Q: The Pseudomonas adhesin offers a binder exposed backbone and a mix of greasy, polar and charged side chains. How can one small protein satisfy them all?

A: It must cover nonpolar patches without stranding polar groups. Every structure and binding outcome here is a model's prediction, not a measurement.

Q: The target is: MHFRKVAVSVTTTAILIISGQLWAQQPADSAPIMAELHEPKPYEVSQGTFLNLSLEHTDPNYVSAVIYQNIYDHFENITIPQGSRLFGRQVSQKNNVRDVYFTEIQLSSTGQTYTLEPPLQATGPLGQAGLVDFKSAAIAGAIWRRDLVIPH

The starting minibinder, our first incumbent, is: MKVESISFYKLPKGRKQVNLIAEDEDTGNLVAIQALIKGEISVEELIKVLDEKYEEIKKKSPSQAFLFVVEVIEDENGNKEVEAKLVGSAQ

This is the structural model for those sequences.
């Protein structure tokens, strides 16, 4: 609304385009932070994307959840269709909070299942770590951990 | 927050987005921030602005996932001002 022209000189601290080493940023064992220049790809789910879940099966040894909203890439393609499922297990519990990790995703479009590495920690519906409401149809979440092109 | 990973995306129509994964230094929990960037800002200043805004918001929200718009505004005197606005969170 009350916005004027903006002129910001970002000294591009040299986007060190670490040539071709997007995610395999391996060797940053001594570097504190490394900015990765990333050109978005079709059908890519970006790190940090929140997945809205409804719990389906709630046995601590076998947990499943349904992703009930489509996930889109930066080009308006559906990358993870609603109805896709996450599978995992409870790995610990502290008081009423269950620490559940999803290790597999099944795409509703193809029925194919893929391993998630690293696994996704289950969250409550507002993104708080762990599950308190642990029953069928309870609302939950998960945060996508790395940029990844989804088979389509 | 302690930033673990940060990616810069060049989006269509010259838009820029930054996604970062960080650790909350008080709780150790994962924090995920997506920020749409309007204007030019250094990585160091961007992280500082996002950290300050996150520390403010975490007092009111237990969420671990946030969507911001970061806008660089120059006033009529030529002073640069950076504004971060929360536009979404995990739901």
């Amino acid at each position: 609304m009350h916005f004027r022209k903006v002129a910001v000189s970002v000294t591009t601290t040299a986007i060190l385009i670490i040539s071709g080493q997007l995610w395999a940023q391996q060797p940053a064992d001594s570097a504190p932070i490394m900015a990765e220049l990333h050109e978005p790809k079709p059908y890519e789910v970006s790190q940090g994307t929140f997945l809205n879940l409804s719990l389906e099966h709630t046995d601590p040894n076998y947990v499943s959840a349904v992703i009930y909203q489509n996930i889109y890439d930066h080009f308006e393609n559906i990358t993870i269709p609603q109805g896709s499922r996450l599978f995992g297990r409870q790995v610990s519990q502290k008081n009423n909070v269950r620490d559940v990790y999803f290790t597999e995703i099944q795409l509703s479009s193809t029925g194919q299942t893929y391993t998630l590495e690293p696994p996704l920690q289950a969250t409550g519906p507002l993104g708080q770590a762990g599950l308190v409401d642990f029953k069928s149809a309870a609302i939950a979440g998960a945060i996508w951990r790395r940029d990844l092109v989804i088979p389509h | 927050m302690k930033v673990e990973s940060i990616s810069f995306y060049k989006l269509p129509k010259g838009r820029k987005q930054v996604n970062l994964i960080a650790e909350d230094e008080d709780t150790g929990n994962l924090v995920a921030i997506q920020a749409l960037i309007k204007g030019e800002i250094s990585v160091e200043e961007l992280i500082k602005v996002l950290d300050e805004k996150y520390e403010e918001i975490k007092k009111k929200s237990p969420s671990q996932a946030f969507l911001f718009v970061v806008e660089v505004i120059e006033d009529e005197n030529g002073n640069k001002e950076v504004e971060a606005k929360l536009v979404g969170s995990a739901q």

Take the mutant P62S, Q64E, A90S. Binder Pro62 rests on target Leu126, Gln64 grips the Gly127–Ala129 loop, and Ala90 touches Phe50. How does binding strength respond?

A: It is predicted to decrease. No reliable pose emerges, so no single replacement can be blamed.

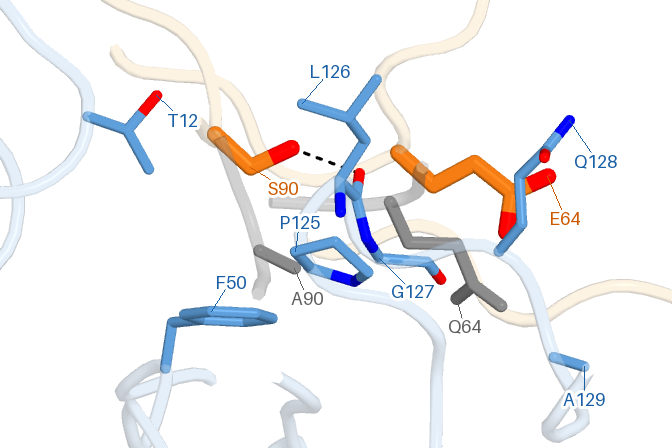
Q64E and A90S near target Phe50 and Leu126, with old side chains gray, new ones orange and target residues blue. Each close-up shows one of several predicted models, with close polar atoms joined by dashes; the text counts only contacts that most of the models share.

Q: Weaker or stronger with L30E, S42T, Q64P? Leu30 lies against target Ile143, Ser42 has no lasting partner, and Gln64 holds that loop.

A: Much stronger, by prediction, making this the incumbent. The binder shifts: Glu30 pairs its backbone with target Gly127 and forms a salt bridge with Arg145, while Pro64 nestles against Phe50, Pro125 and Leu126. Charge pairing and nonpolar packing may both help.

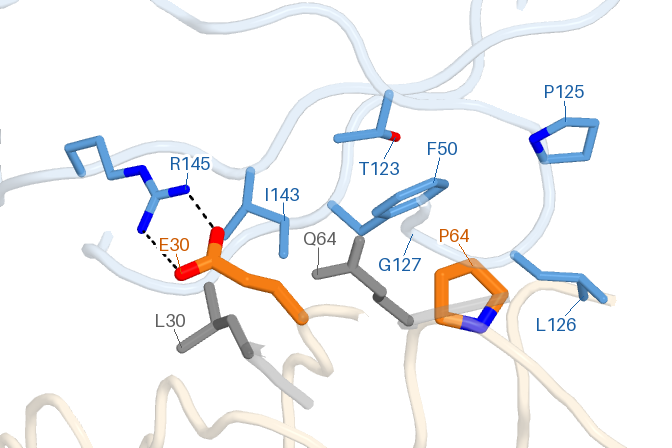
Q64P and L30E near target Phe50, Leu126 and Arg145.

Q: What comes of K10Q, A32F, E83R? Lys10 pairs its backbone with target His38, Ala32 meets Gly48 and Ile143, and Glu83 is unengaged.

A: A large predicted reduction, with no credible pose. Phenylalanine may overcrowd alanine's spot, though it isn't tested alone.

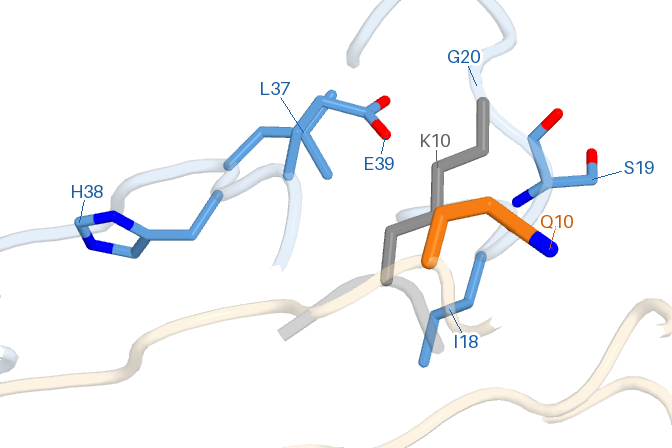
K10Q near target Leu37 and His38.

Q: Is F8Y, L11Y, S63W an improvement? Phe8 contacts target Ala35, Leu37 and His38, Leu11 covers Pro40 and His74, and Ser63 grazes Leu126.

A: No, a large modelled regression. Tyr8 keeps Leu37, Tyr11 hydrogen-bonds to His74, and Trp63 covers Leu126, but binder Ile21 loses target Gln47 and Ala65 loses Phe50. The added bulk may displace the binder.

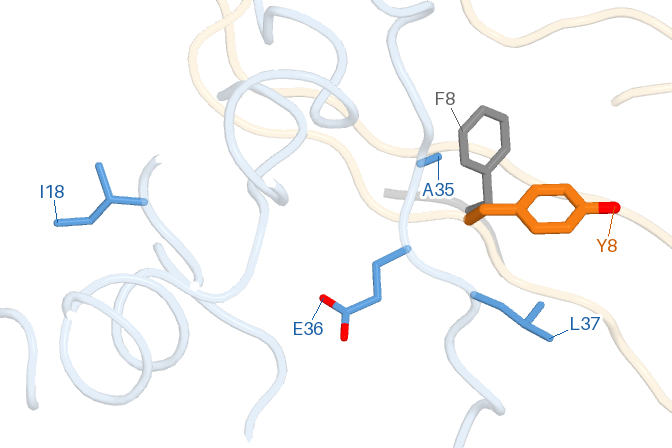
F8Y near target Ala35 and Leu37.

Q: What is the impact of F8L, G14R? Phe8 sits on target Ala35 and Leu37; Gly14 has no regular contact.

A: Computed binding is essentially unaffected, so the incumbent stays. Leu8 retains Leu37 and the backbone bond to His38, suggesting the ring is dispensable. Arg14 finds no partner.

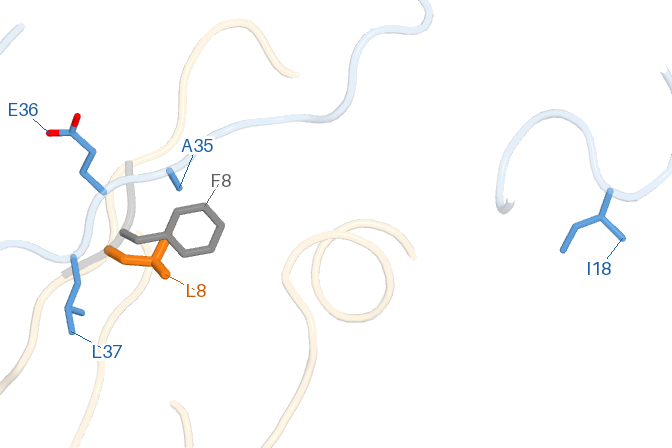
F8L near target Ala35 and Leu37.

Q: Weaker or stronger with Y9R, E83D? Tyr9 lies against target His38, Pro40 and Ser46 and hydrogen-bonds to Asp147; Glu83 makes no stable contact.

A: Much weaker in the model, which finds no dependable pose. Arginine could pair with aspartate, but probably cannot replace tyrosine's ring packing.

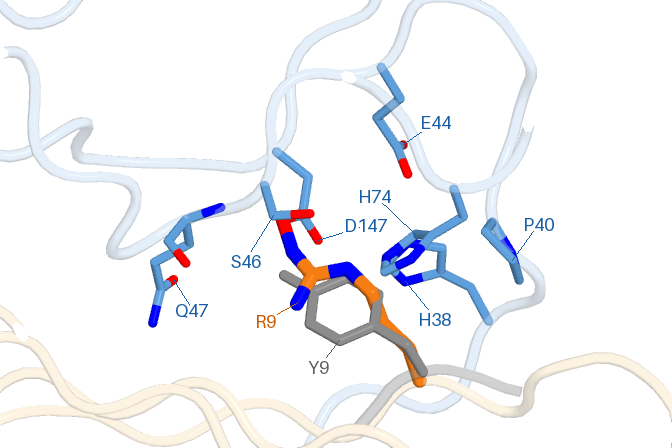
Y9R near target His38, Pro40 and Asp147.

Q: What results from S7N, G14P? Ser7 hydrogen-bonds to target Gln47, and Gly14 is unengaged.

A: A steep predicted reduction. Asn7 still touches Gln47 but bonds to Asp147 instead. That switch may cost binding, or proline may distort the binder's strand.

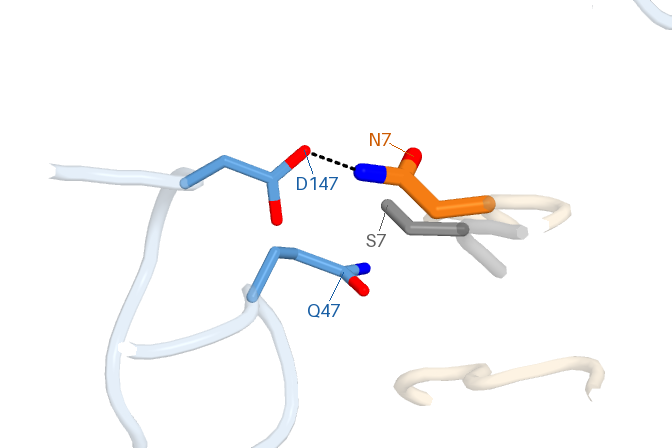
S7N near target Gln47 and Asp147.

Q: Does Q17G, N19Q improve binding? Gln17 brushes target His74, and Asn19 hydrogen-bonds with Gln47.

A: No, the prediction is far worse, without a trustworthy pose. Glutamine may overshoot asparagine's bonding position, and glycine may loosen the strand.

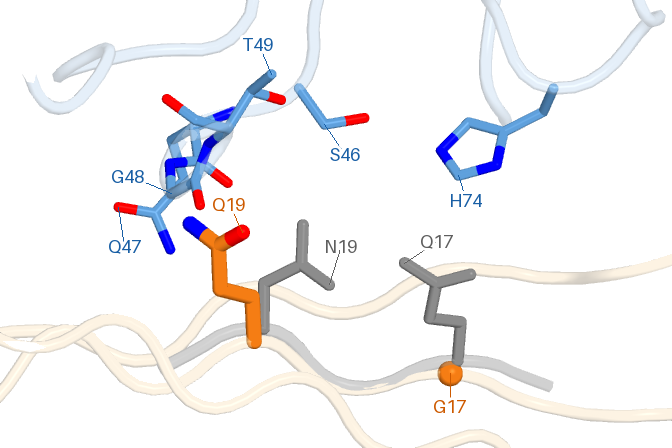
N19Q and Q17G, laid onto the incumbent's pose, near target Gln47 and His74.

Q: How do F8I, E30L, P64E affect binding? Phe8 touches target Ala35 and Leu37, Glu30 binds Gly127 and Arg145, and Pro64 contacts Phe50, Pro125 and Leu126.

A: Predicted strength falls sharply. Ile8 keeps Leu37, Leu30 returns to Ile143, and Glu64 bonds to Leu126's backbone. Losing the salt bridge or proline's packing could be responsible.

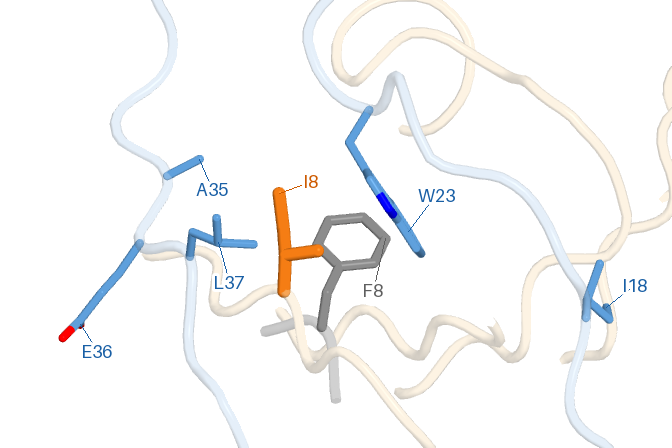
F8I near target Ala35 and Leu37.

Q: Weaker or stronger with L67Y, A90S? Leu67 has no persistent contact, and Ala90 touches target Phe50.

A: Stronger, as computed, and this mutant becomes the incumbent. Ser90 stays against Phe50, and Tyr67 just reaches it. The pose moves, but these modest contacts don't clearly explain the gain.

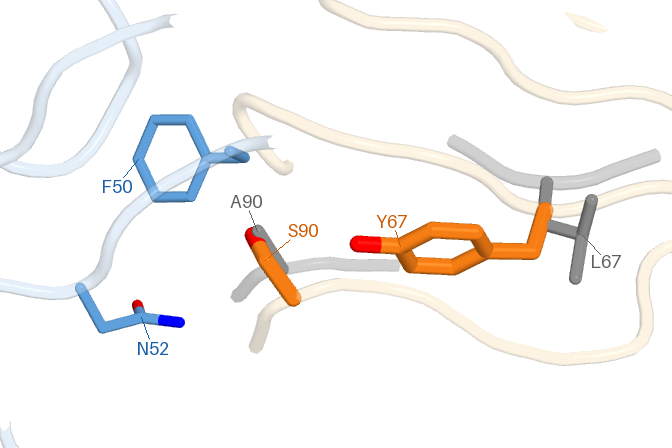
A90S and L67Y near target Phe50 and Asn52.

Q: What is the outcome of V3E, E4S, S5G? Val3 is unengaged, Glu4 skims target Arg145, and Ser5 hydrogen-bonds to Gln47.

A: A large expected reduction. None of the new residues holds the target, and binder Ser7, Tyr9 and Gln34 lose bonds to Gln47 or Gly48. The polar network seems to unravel together.

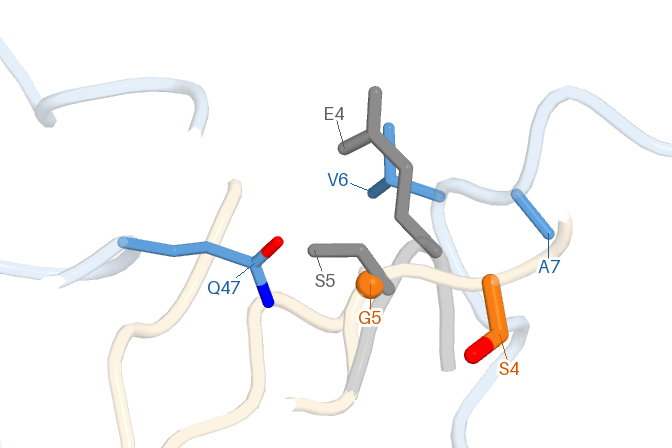
E4S and S5G near target Gln47, with the old binder laid onto the new pose.

Q: Is F8L, I21V, I47V an improvement? Phe8 now contacts target Leu16, Ala35 and Leu37, Ile21 covers Gly48 and Ile143, and binder Ile47 is unengaged.

A: No; predicted binding is neither better nor worse, and the incumbent stands. Leu8 keeps Leu37 and Val21 keeps Ile143, which apparently suffices.

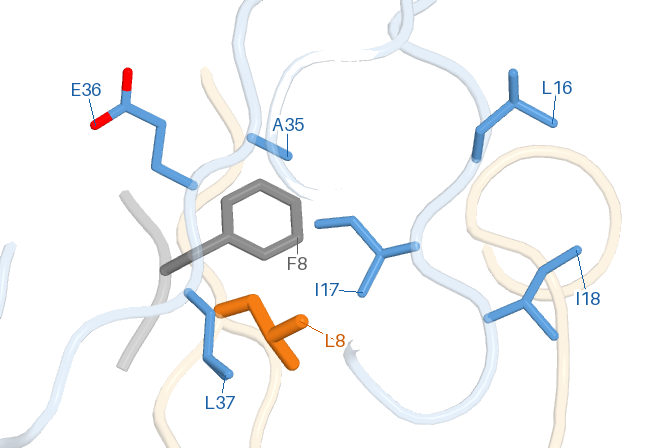
F8L near target Leu16 and Leu37.

Q: What effect has F8I, T42D? Phe8 occupies the same nonpolar patch, and Thr42 lacks a steady partner.

A: Modelled strength barely changes, so neither is kept. Ile8 preserves the Leu37 and His38 contacts, while Asp42 only grazes target Ile33, probably too lightly to matter.

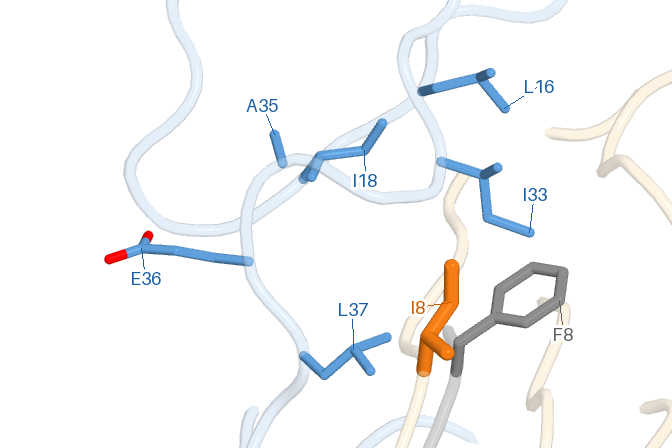
F8I near target Leu16, Ile33 and Leu37.

Q: Weaker or stronger with F8I, P64E? Phe8 rests on target Leu16, Ala35 and Leu37, and Pro64 on Phe50, Pro125 and Leu126.

A: Neither, in the prediction, so the incumbent remains. Ile8 touches Ile18 and Leu37; Glu64 lies along Phe50 and Leu126 and hydrogen-bonds to Thr123. This points to E30L as the cause of the earlier loss with this pair, although the incumbent has since changed.

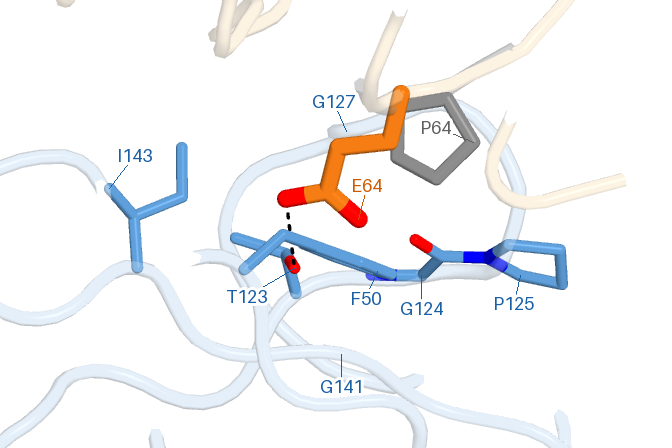
P64E near target Phe50, Thr123 and Pro125.

Q: What follows from S7V, A32D? Ser7 bonds to target Gln47, and Ala32 touches Ile143.

A: A large computed reduction. Val7 meets Glu36 and Gln47 but forfeits the hydrogen bond. Asp32 bonds to Phe50's backbone, yet puts charge against greasy Ile143. Either could be costly.

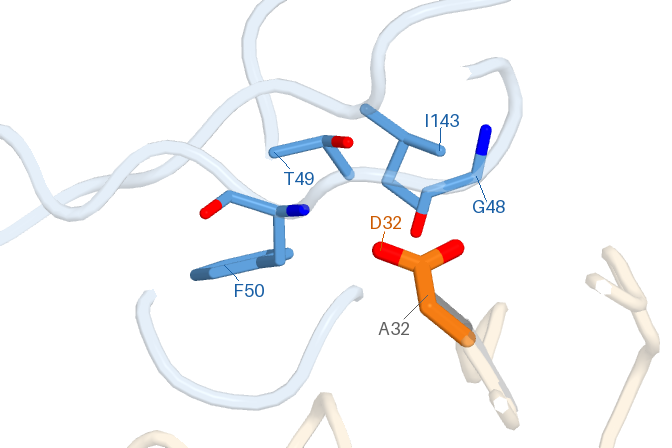
A32D near target Gly48, Phe50 and Ile143.

Q: Which design is best overall?

A: The one carrying L30E, S42T, Q64P, L67Y and A90S, predicted to bind far better than the start: MKVESISFYKLPKGRKQVNLIAEDEDTGNEVAIQALIKGEITVEELIKVLDEKYEEIKKKSPSPAFYFVVEVIEDENGNKEVEAKLVGSSQ

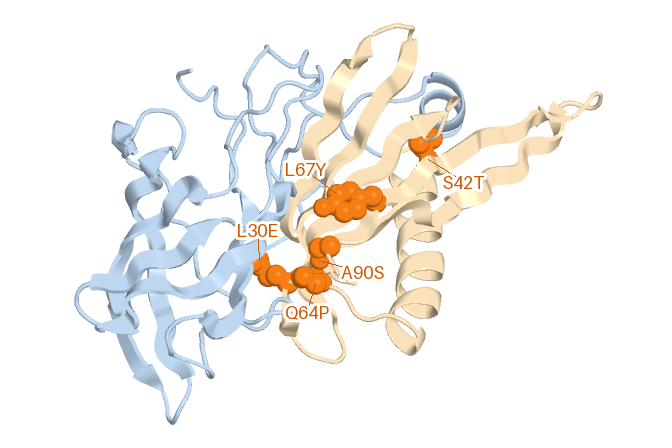
The final complex, target pale blue and binder pale orange, with side chains changed from the start as orange spheres.

Q: What does this target want?

A: The predictions favor a binder strand pairing with target His38, with Tyr9 reaching Asp147, and short polar Ser5, Ser7 and Asn19 bonding to Gln47. They favor Glu30 opposite Arg145, a small nonpolar residue at 32 beside Ile143, and packing around Phe50 from positions 64, 65 and 90. Position 8 accepts phenylalanine, leucine or isoleucine, and 64 proline or glutamate.

Judging from combined replacements, they disfavor bulk or charge at 32, large aromatics added together at 11 and 63, and losing Tyr9, the salt bridge or the hydrogen bonds to Gln47.